The target is a bacterial DUF402 domain-containing protein, with this sequence: MATPDRITEIKTSLAKPGHTQSFACDVALRSEECIVVYYRMTRDYNLHGIPLQAGNLTVGYFWFDRPYNLYHWIERDGTTSAWYFNIGDVTSFDGSTLEWHDLAVDILATPSGRIDILDEDELPADLDPALRSRIMQARDVVLGALAELTSDADITSAHLLETVPASPPVA

The starting design is an 81-residue minibinder: MSEYRRVVERRKLFGGYSVLKIPVPELGIKLAGVTTESDGDRYRVYLFVNGRNVPKASNATLEELEKLYEEVIKEYLRRRR

Folding the sequences together gives this model.
């Protein structure tokens, strides 16, 4: 009998010290370099002008040794809504619980060619200069590789999701 | 025909996956193949247009992928006539 492969994602944030978010996620891929998870949105949201509908999938790419992760937002019909990169670090993973620390800066890209750098001005003025430099370097890595990262995510997500249960029909 | 097709390279990603991309920038589309080590030289093939993916083949050889590429090009050129 197959047991559902799930983990708990725990997010902490530089921007909100002491605040912790927890998400139950299904696993699409376990590998040495990256864990890929997904979850189905349960309600509608509008995030930075992008309508995200209930039933859409979020595919989360968590590379263990990269200072960023990726949320690939996919509509019910397989269309990409957006690629959302969080600058941040995986801080631990024990096979069941993935902990990561959000470093505030995000990069939003869409298939229409939109590219936004989000929340950069929310970094504290007194932030440790070494940390600020590391955040900015990570941002630049994502921007410089954006076309390749988004293209790879499209292809990988399309393949991995072939084994994911279809969205329930809309009534 | 060959003027629109170029197999750039088979590139490794992670988790044993490799990808091969055949971009068609003139038409705003790309055709991509995904394979694993256990799949050998066989590809699961997807067409990407405006952010939407369309599965095209589940077990294509490189030759079959190239033929699919030519068919996709002809179809898109016909639609723009």
């Amino acid at each position: 009998m197959a047991t559902p492969d799930r983990i708990t994602e725990i997010k902490t944030s530089l921007a909100k010290p002491g605040h912790t978010q927890s998400f139950a996620c299904d696993v699409a891929l376990r590998s040495e370099e990256c864990i890929v998870v997904y979850y189905r949105m349960t309600r509608d949201y509008n995030l930075h002008g992008i309508p995200l509908q209930a039933g859409n999938l979020t595919v989360g790419y968590f590379w263990f040794d990269r200072p960023y992760n990726l949320y690939h937002w996919i509509e019910r019909d397989g269309t990409t809504s957006a690629w959302y990169f969080n600058i941040g670090d995986v801080t631990s993973f024990d096979g069941s619980t993935l902990e990561w620390h959000d470093l505030a800066v995000d990069i939003l890209a869409t298939p229409s060619g939109r590219i936004d750098i989000l929340d950069e001005d929310e970094l504290p003025a007194d932030l440790d200069p070494a940390l600020r430099s590391r955040i900015m370097q990570a941002r630049d890595v994502v921007l410089g590789a954006l076309a390749e990262l988004t293209s790879d995510a499209d292809i990988t997500s399309a393949h991995l999701l072939e084994t994911v249960p279809a969205s329930p029909p809309v009534a | 025909m060959s003027e629109y097709r170029r197999v750039v390279e088979r590139r490794k990603l992670f988790g044993g996956y490799s990808v091969l991309k055949i971009p068609v920038p003139e038409l705003g589309i790309k055709l991509a193949g995904v394979t694993t080590e256990s799949d050998g030289d066989r590809y699961r093939v997807y067409l990407f247009v405006n952010g939407r993916n369309v599965p095209k083949a589940s077990n294509a050889t490189l030759e079959e992928l190239e033929k699919l590429y030519e068919e996709v090009i002809k179809e898109y050129l016909r639609r723009r006539r």

The site centres on a target helix running from about Glu148 to Glu162, with exposed acidic residues and the nonpolar Ile155. Beside it lie a largely hydrophobic patch of strand residues (Leu29, Cys34, Val36, Tyr61 and Trp63) and a loop spanning Asp77 to Thr80. The binder lays its sheet against the helix and extends its Phe14 into the patch. Every structure and binding effect described here is a computed prediction, with no measurement behind it.

If we introduce Y17L and K30R in the first trial, we see tighter predicted binding. The binder's Tyr17 lay against the target's Leu29, His159 and Leu160, whereas the smaller leucine only grazes them and Thr156. The binder's Lys30 hydrogen-bonded to the target's Ser151; Arg30 rests against that serine and forms a salt bridge with Asp154. The new charge pair is a plausible source of the gain, though neither replacement is tested alone. Both are carried forward.

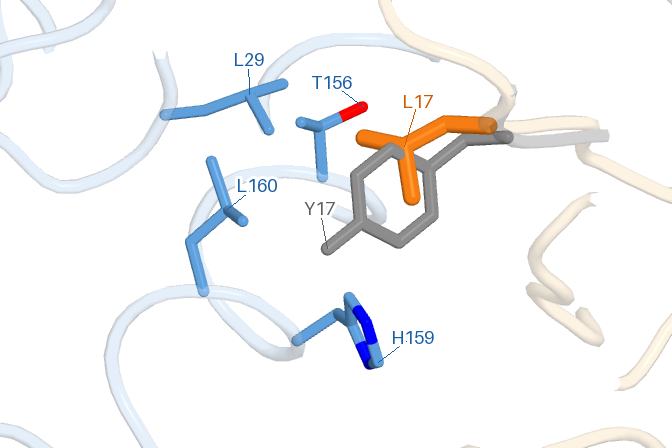
Y17L beside the target's Leu29, Thr156, His159 and Leu160, with the old side chain gray, the new one orange and target residues blue. In every panel, a dashed line is a polar contact in that particular model; only those that persist from model to model count as bonds in the text.

The binder bearing F14H and Y46V is predicted to fall far short of the best design so far. No reliable bound arrangement emerges. The binder's Phe14 had filled the target's hydrophobic patch, and its Tyr46 had hydrogen-bonded to the target's Glu162 and Ala158 backbone. Either loss could matter, and both replacements are dropped.

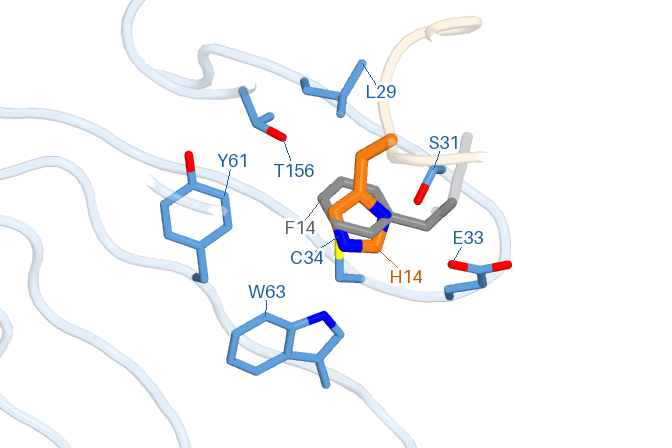
F14H among the target's Leu29, Cys34, Tyr61 and Trp63.

In predicted binding, the variant with R11K and Y46L is essentially unchanged. The binder's Lys11 keeps arginine's salt bridges to the target's Glu148 and Asp152, suggesting that charge is what counts here. Its Leu46 gives up tyrosine's hydrogen bonds and just brushes the target's Ile155 and Ala158, so those bonds appear dispensable. Neither replacement is kept.

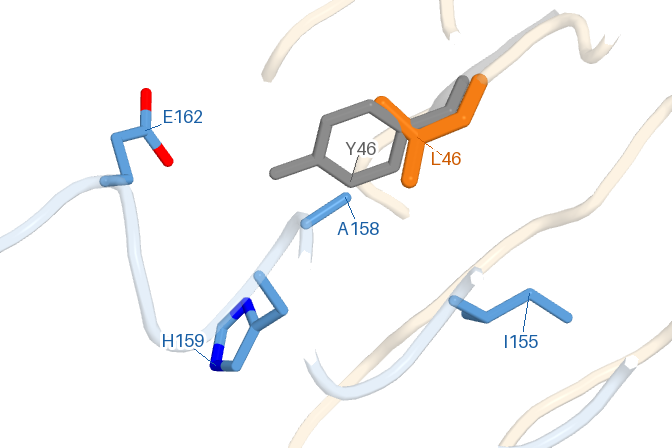
Y46L near the target's Ile155, Ala158, His159 and Glu162.

Adding R11Y and V34I should make binding much weaker. The complex cannot be modelled with confidence, and the pair is discarded. Tyrosine lacks the charge that tied the binder's Arg11 to the target's Glu148 and Asp152. Isoleucine may also crowd the target's Ile155 and His159, where the binder's Val34 sat.

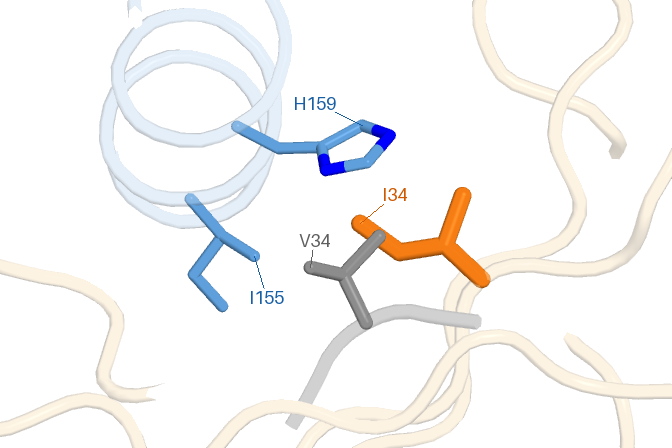
V34I next to the target's Ile155 and His159.

For K21R with F48W, the model expects binding to fall sharply. Again there is no trustworthy complex, and neither is kept. The binder's Lys21 had contacted the target's Ser151, Asp152 and Ile155, and its Phe48 had covered Asp154 and Ile155. Both new side chains are bulkier, so space around the target's Ile155 may be limited.

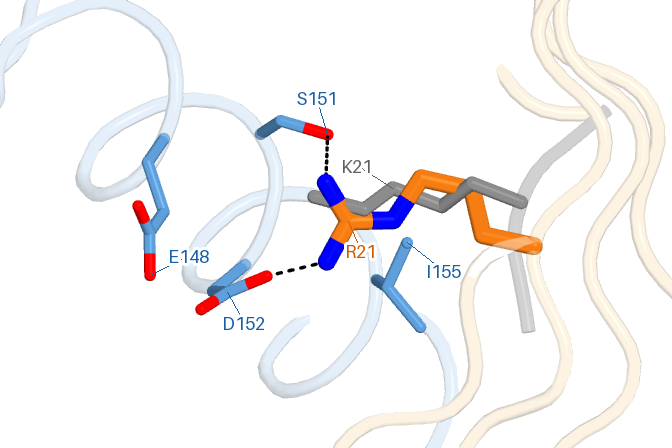
K21R facing the target's Glu148, Ser151, Asp152 and Ile155.

If we introduce F14H with F48Y, the prediction is looser binding. Of Phe14's target partners, the binder's His14 retains only Cys34 and Trp63, and its Tyr48 has no lasting contact. The binder also loses Arg30's salt bridge and the backbone hydrogen bond from its Gly51 to the target's Thr80. More polar rings may suit these nonpolar surfaces poorly. Both are dropped.

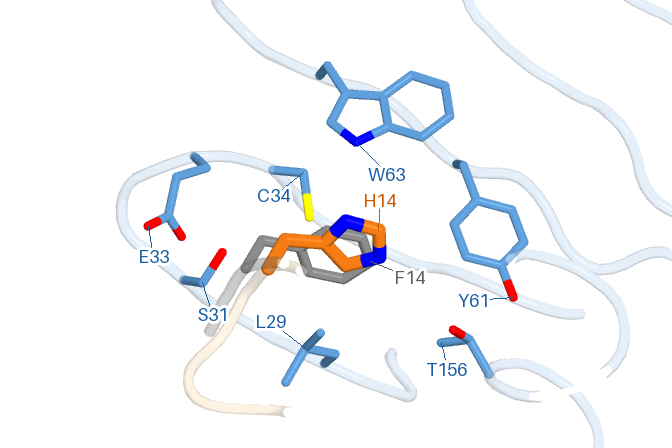
F14H shown with the target's Leu29, Cys34, Tyr61 and Trp63.

The binder carrying F14Y and R44P is predicted to underperform the best design so far. Its Tyr14 stays in the patch and hydrogen-bonds to the target's Thr156, but leaves Leu29, Glu33 and Val36. Its Pro44 cannot reproduce arginine's salt bridge to the target's Glu162, and proline fits badly within a strand. The backbone bond to the target's Thr80 disappears too. The pair is set aside, with the cause unresolved.

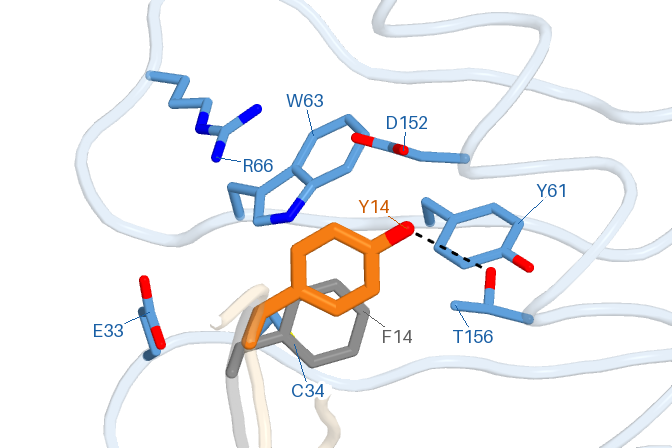
F14Y near the target's Cys34, Tyr61, Trp63 and Thr156.

Binding-wise, the variant with G40P and N53A is predicted to be improved. The binder's loop position 40 has no steady target contact before or after, and its Ala53 skims the target's Gly78 and Ala158 as asparagine did. Elsewhere, the binder's Leu17 settles against the target's His159 and its Arg30 hydrogen-bonds to Ser151, while its Val34 leaves Ile155. Proline may stiffen the loop, but the contacts offer no clear explanation. Both are carried forward.

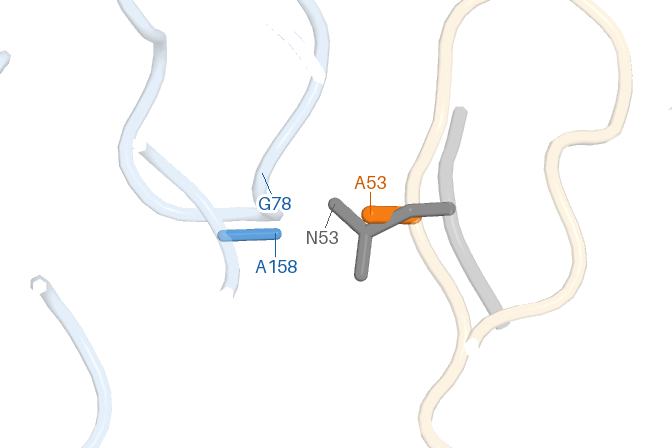
N53A beside the target's Gly78 and Ala158.

Adding G15M and L17R should weaken binding greatly. The binder's Gly15 made a backbone hydrogen bond to the target's Glu33; methionine leans on Leu29 instead. The binder's Arg17 loses leucine's contact with the target's His159. The loop may need glycine's flexibility, or a charge may be unwelcome near the target's Leu29 and Leu160. Neither is retained.

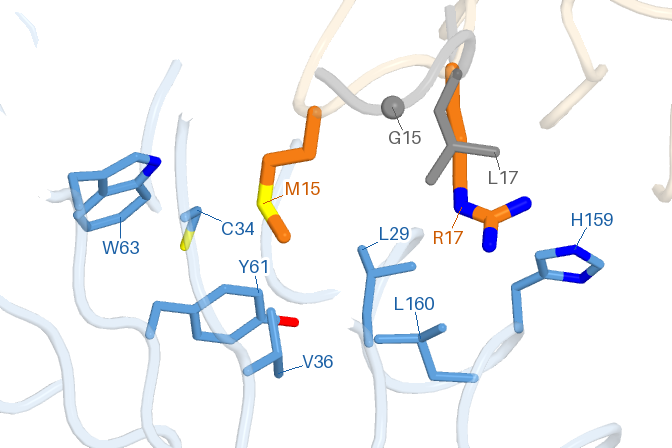
G15M and L17R, with the old binder laid onto the new pose, near the target's Leu29, Trp63, His159 and Leu160.

For Y69A, the model expects binding to rise. This position lies in the binder's helix and makes no sustained target contact as either residue, so the interface does not explain the gain. Alanine favors helices and may help the fold. It is carried forward.

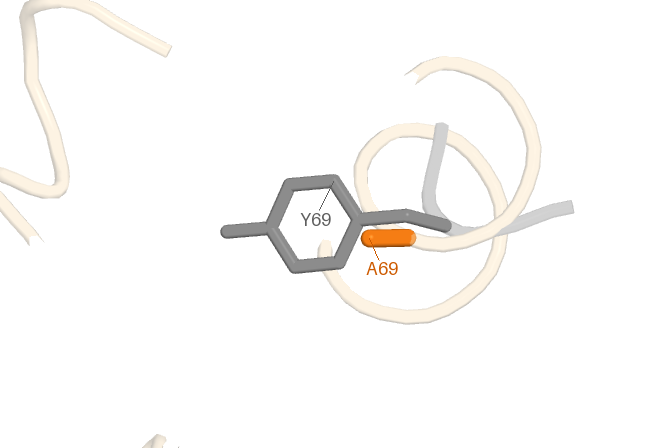
Y69A, with no target residue close enough to draw.

If we introduce K56R, predicted binding holds steady. The swap preserves the charge at a binder strand position where neither side chain engages the target. Lysine stays.

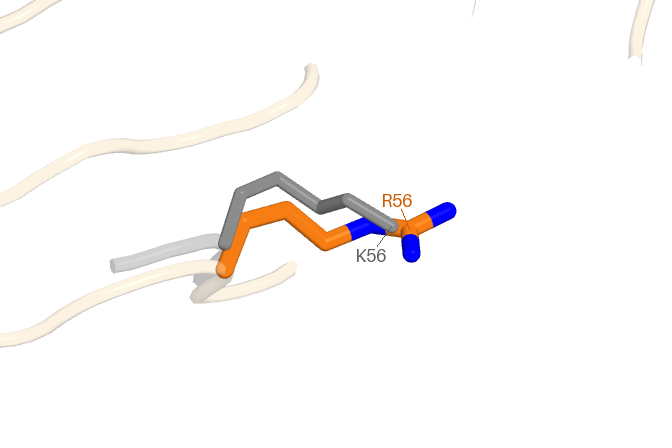
K56R, with no target residue within drawing range.

The binder bearing D39A is predicted to perform like the best design so far. Removing a negative charge might seem useful against an acidic site, but this binder loop residue has no steady target contact either way. Aspartate stays.

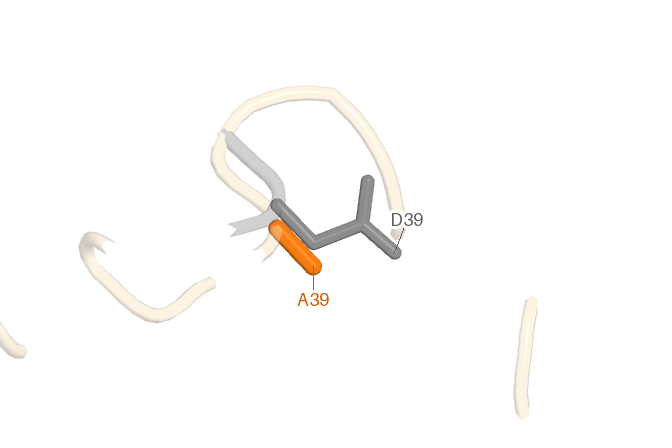
D39A, too far from the target for any of its residues to be drawn.

In modelled binding, the variant with K21V and V54L is about the same. The binder's Val21 loses lysine's salt bridge to the target's Asp152 and only grazes Ile155, while its Arg11 lets go of Glu148. Binder position 54 stays clear of the target. Neither replacement is adopted.

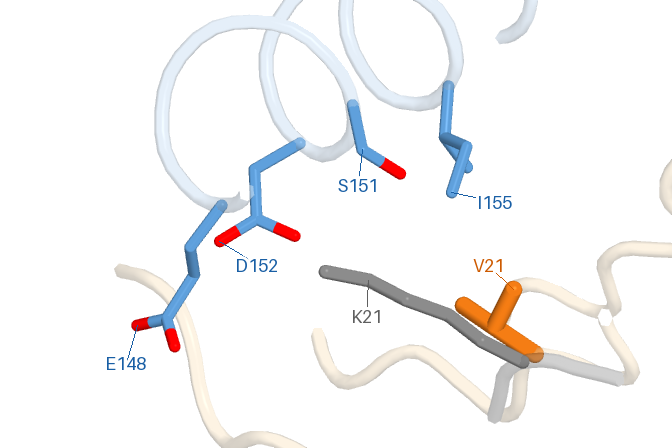
K21V near the target's Glu148, Ser151, Asp152 and Ile155.

Adding K21V with I29L should likewise make little difference to binding. The same salt bridges vanish, and binder position 29 has no steady target contact before or after. Two similar results suggest that the binder's Lys21 is optional, perhaps because its Arg11 still pairs with the target's Asp152. The best design so far stands.

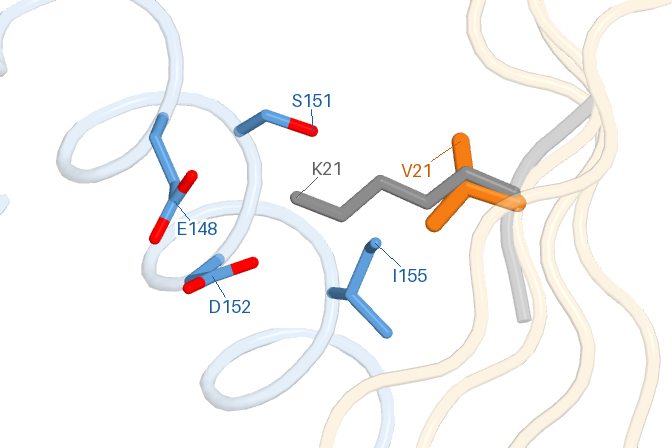
K21V with the target's Asp152 and Ile155 among the residues drawn.

For R30S with V34P, the model expects a steep fall in binding. The binder's short Ser30 loses arginine's links to the target's Ser151 and Asp154, and its Lys21 parts from Asp152 and Ile155. Its Pro34 touches the target's Ile155 as well as His159, but lacks a backbone NH and may distort the sheet. Both are dropped.

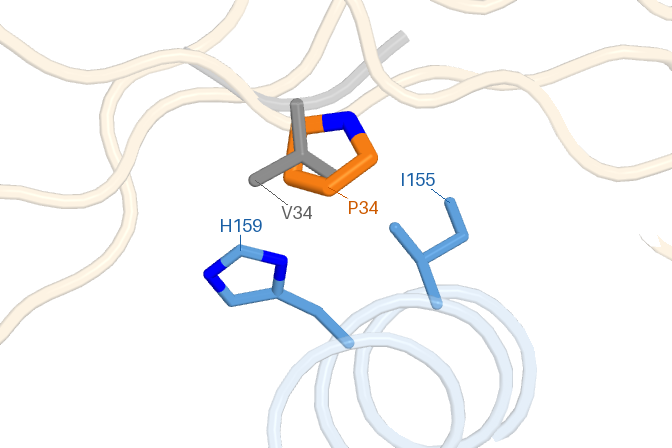
V34P against the target's Ile155 and His159.

If we introduce R11L, we see looser predicted binding. The binder's Arg11 bridged to the target's Glu148 and Asp152, whereas leucine makes no lasting contact. This lone replacement, taken with the earlier lysine and tyrosine variants, points to a need for positive charge here. Arginine stays.

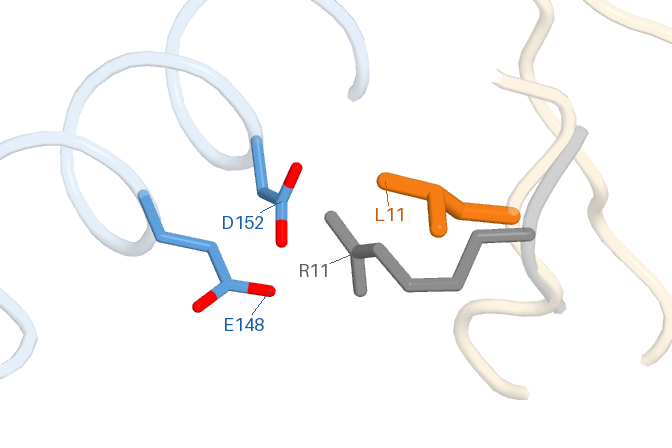
R11L opposite the target's Glu148 and Asp152.

The binder bearing L13A and Y46E is predicted to do far worse than the best design so far. No dependable complex is obtained. Alanine shortens the binder's Leu13, which rested on the target's Asp152, and its Glu46 would put a negative charge beside the target's Glu162. Repulsion is plausible but not isolated, and both are dropped.

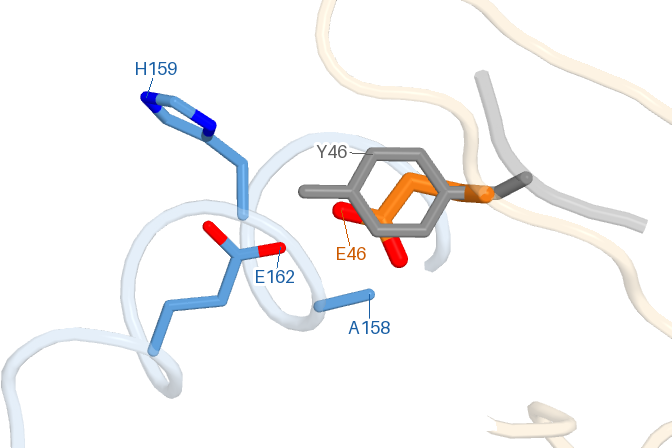
Y46E by the target's Ala158, His159 and Glu162.

The overall best design carries Y17L, K30R, G40P, N53A and Y69A. It is predicted to bind far better than the start, with a confidently modelled interface: MSEYRRVVERRKLFGGLSVLKIPVPELGIRLAGVTTESDPDRYRVYLFVNGRAVPKASNATLEELEKLAEEVIKEYLRRRR

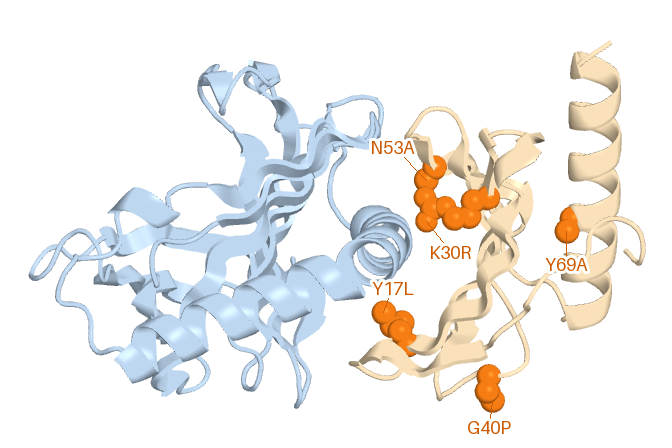
The final complex, with the target pale blue, the binder pale orange and side chains that differ from the start as orange spheres.

The predictions favor a binder that meets the target's acidic helix with positive charges. The clearest case is arginine or lysine at binder position 11, facing Glu148 and Asp152. The best design also pairs its Arg30 with the target's Asp154 and its Arg44 with Glu162, while its Lys21 appears replaceable.

For packing, they favor the binder's Phe14 in the hydrophobic patch, its Phe48 and small Val19 and Ala32 around the target's Ile155, and its Leu17 and Val34 against His159. Binder position 46 accepts tyrosine or leucine, and the binder's Gly51 supplies a backbone bond to the target's Thr80. Positions away from the interface, such as the binder's 69, can also help.

The predictions argue against an uncharged residue at binder position 11. More tentatively, since the evidence comes from paired replacements, avoid polar rings at 14 and 48, extra bulk around the target's Ile155, prolines in the contacting strands, methionine at 15 with arginine at 17, and a negative charge near the target's Glu162.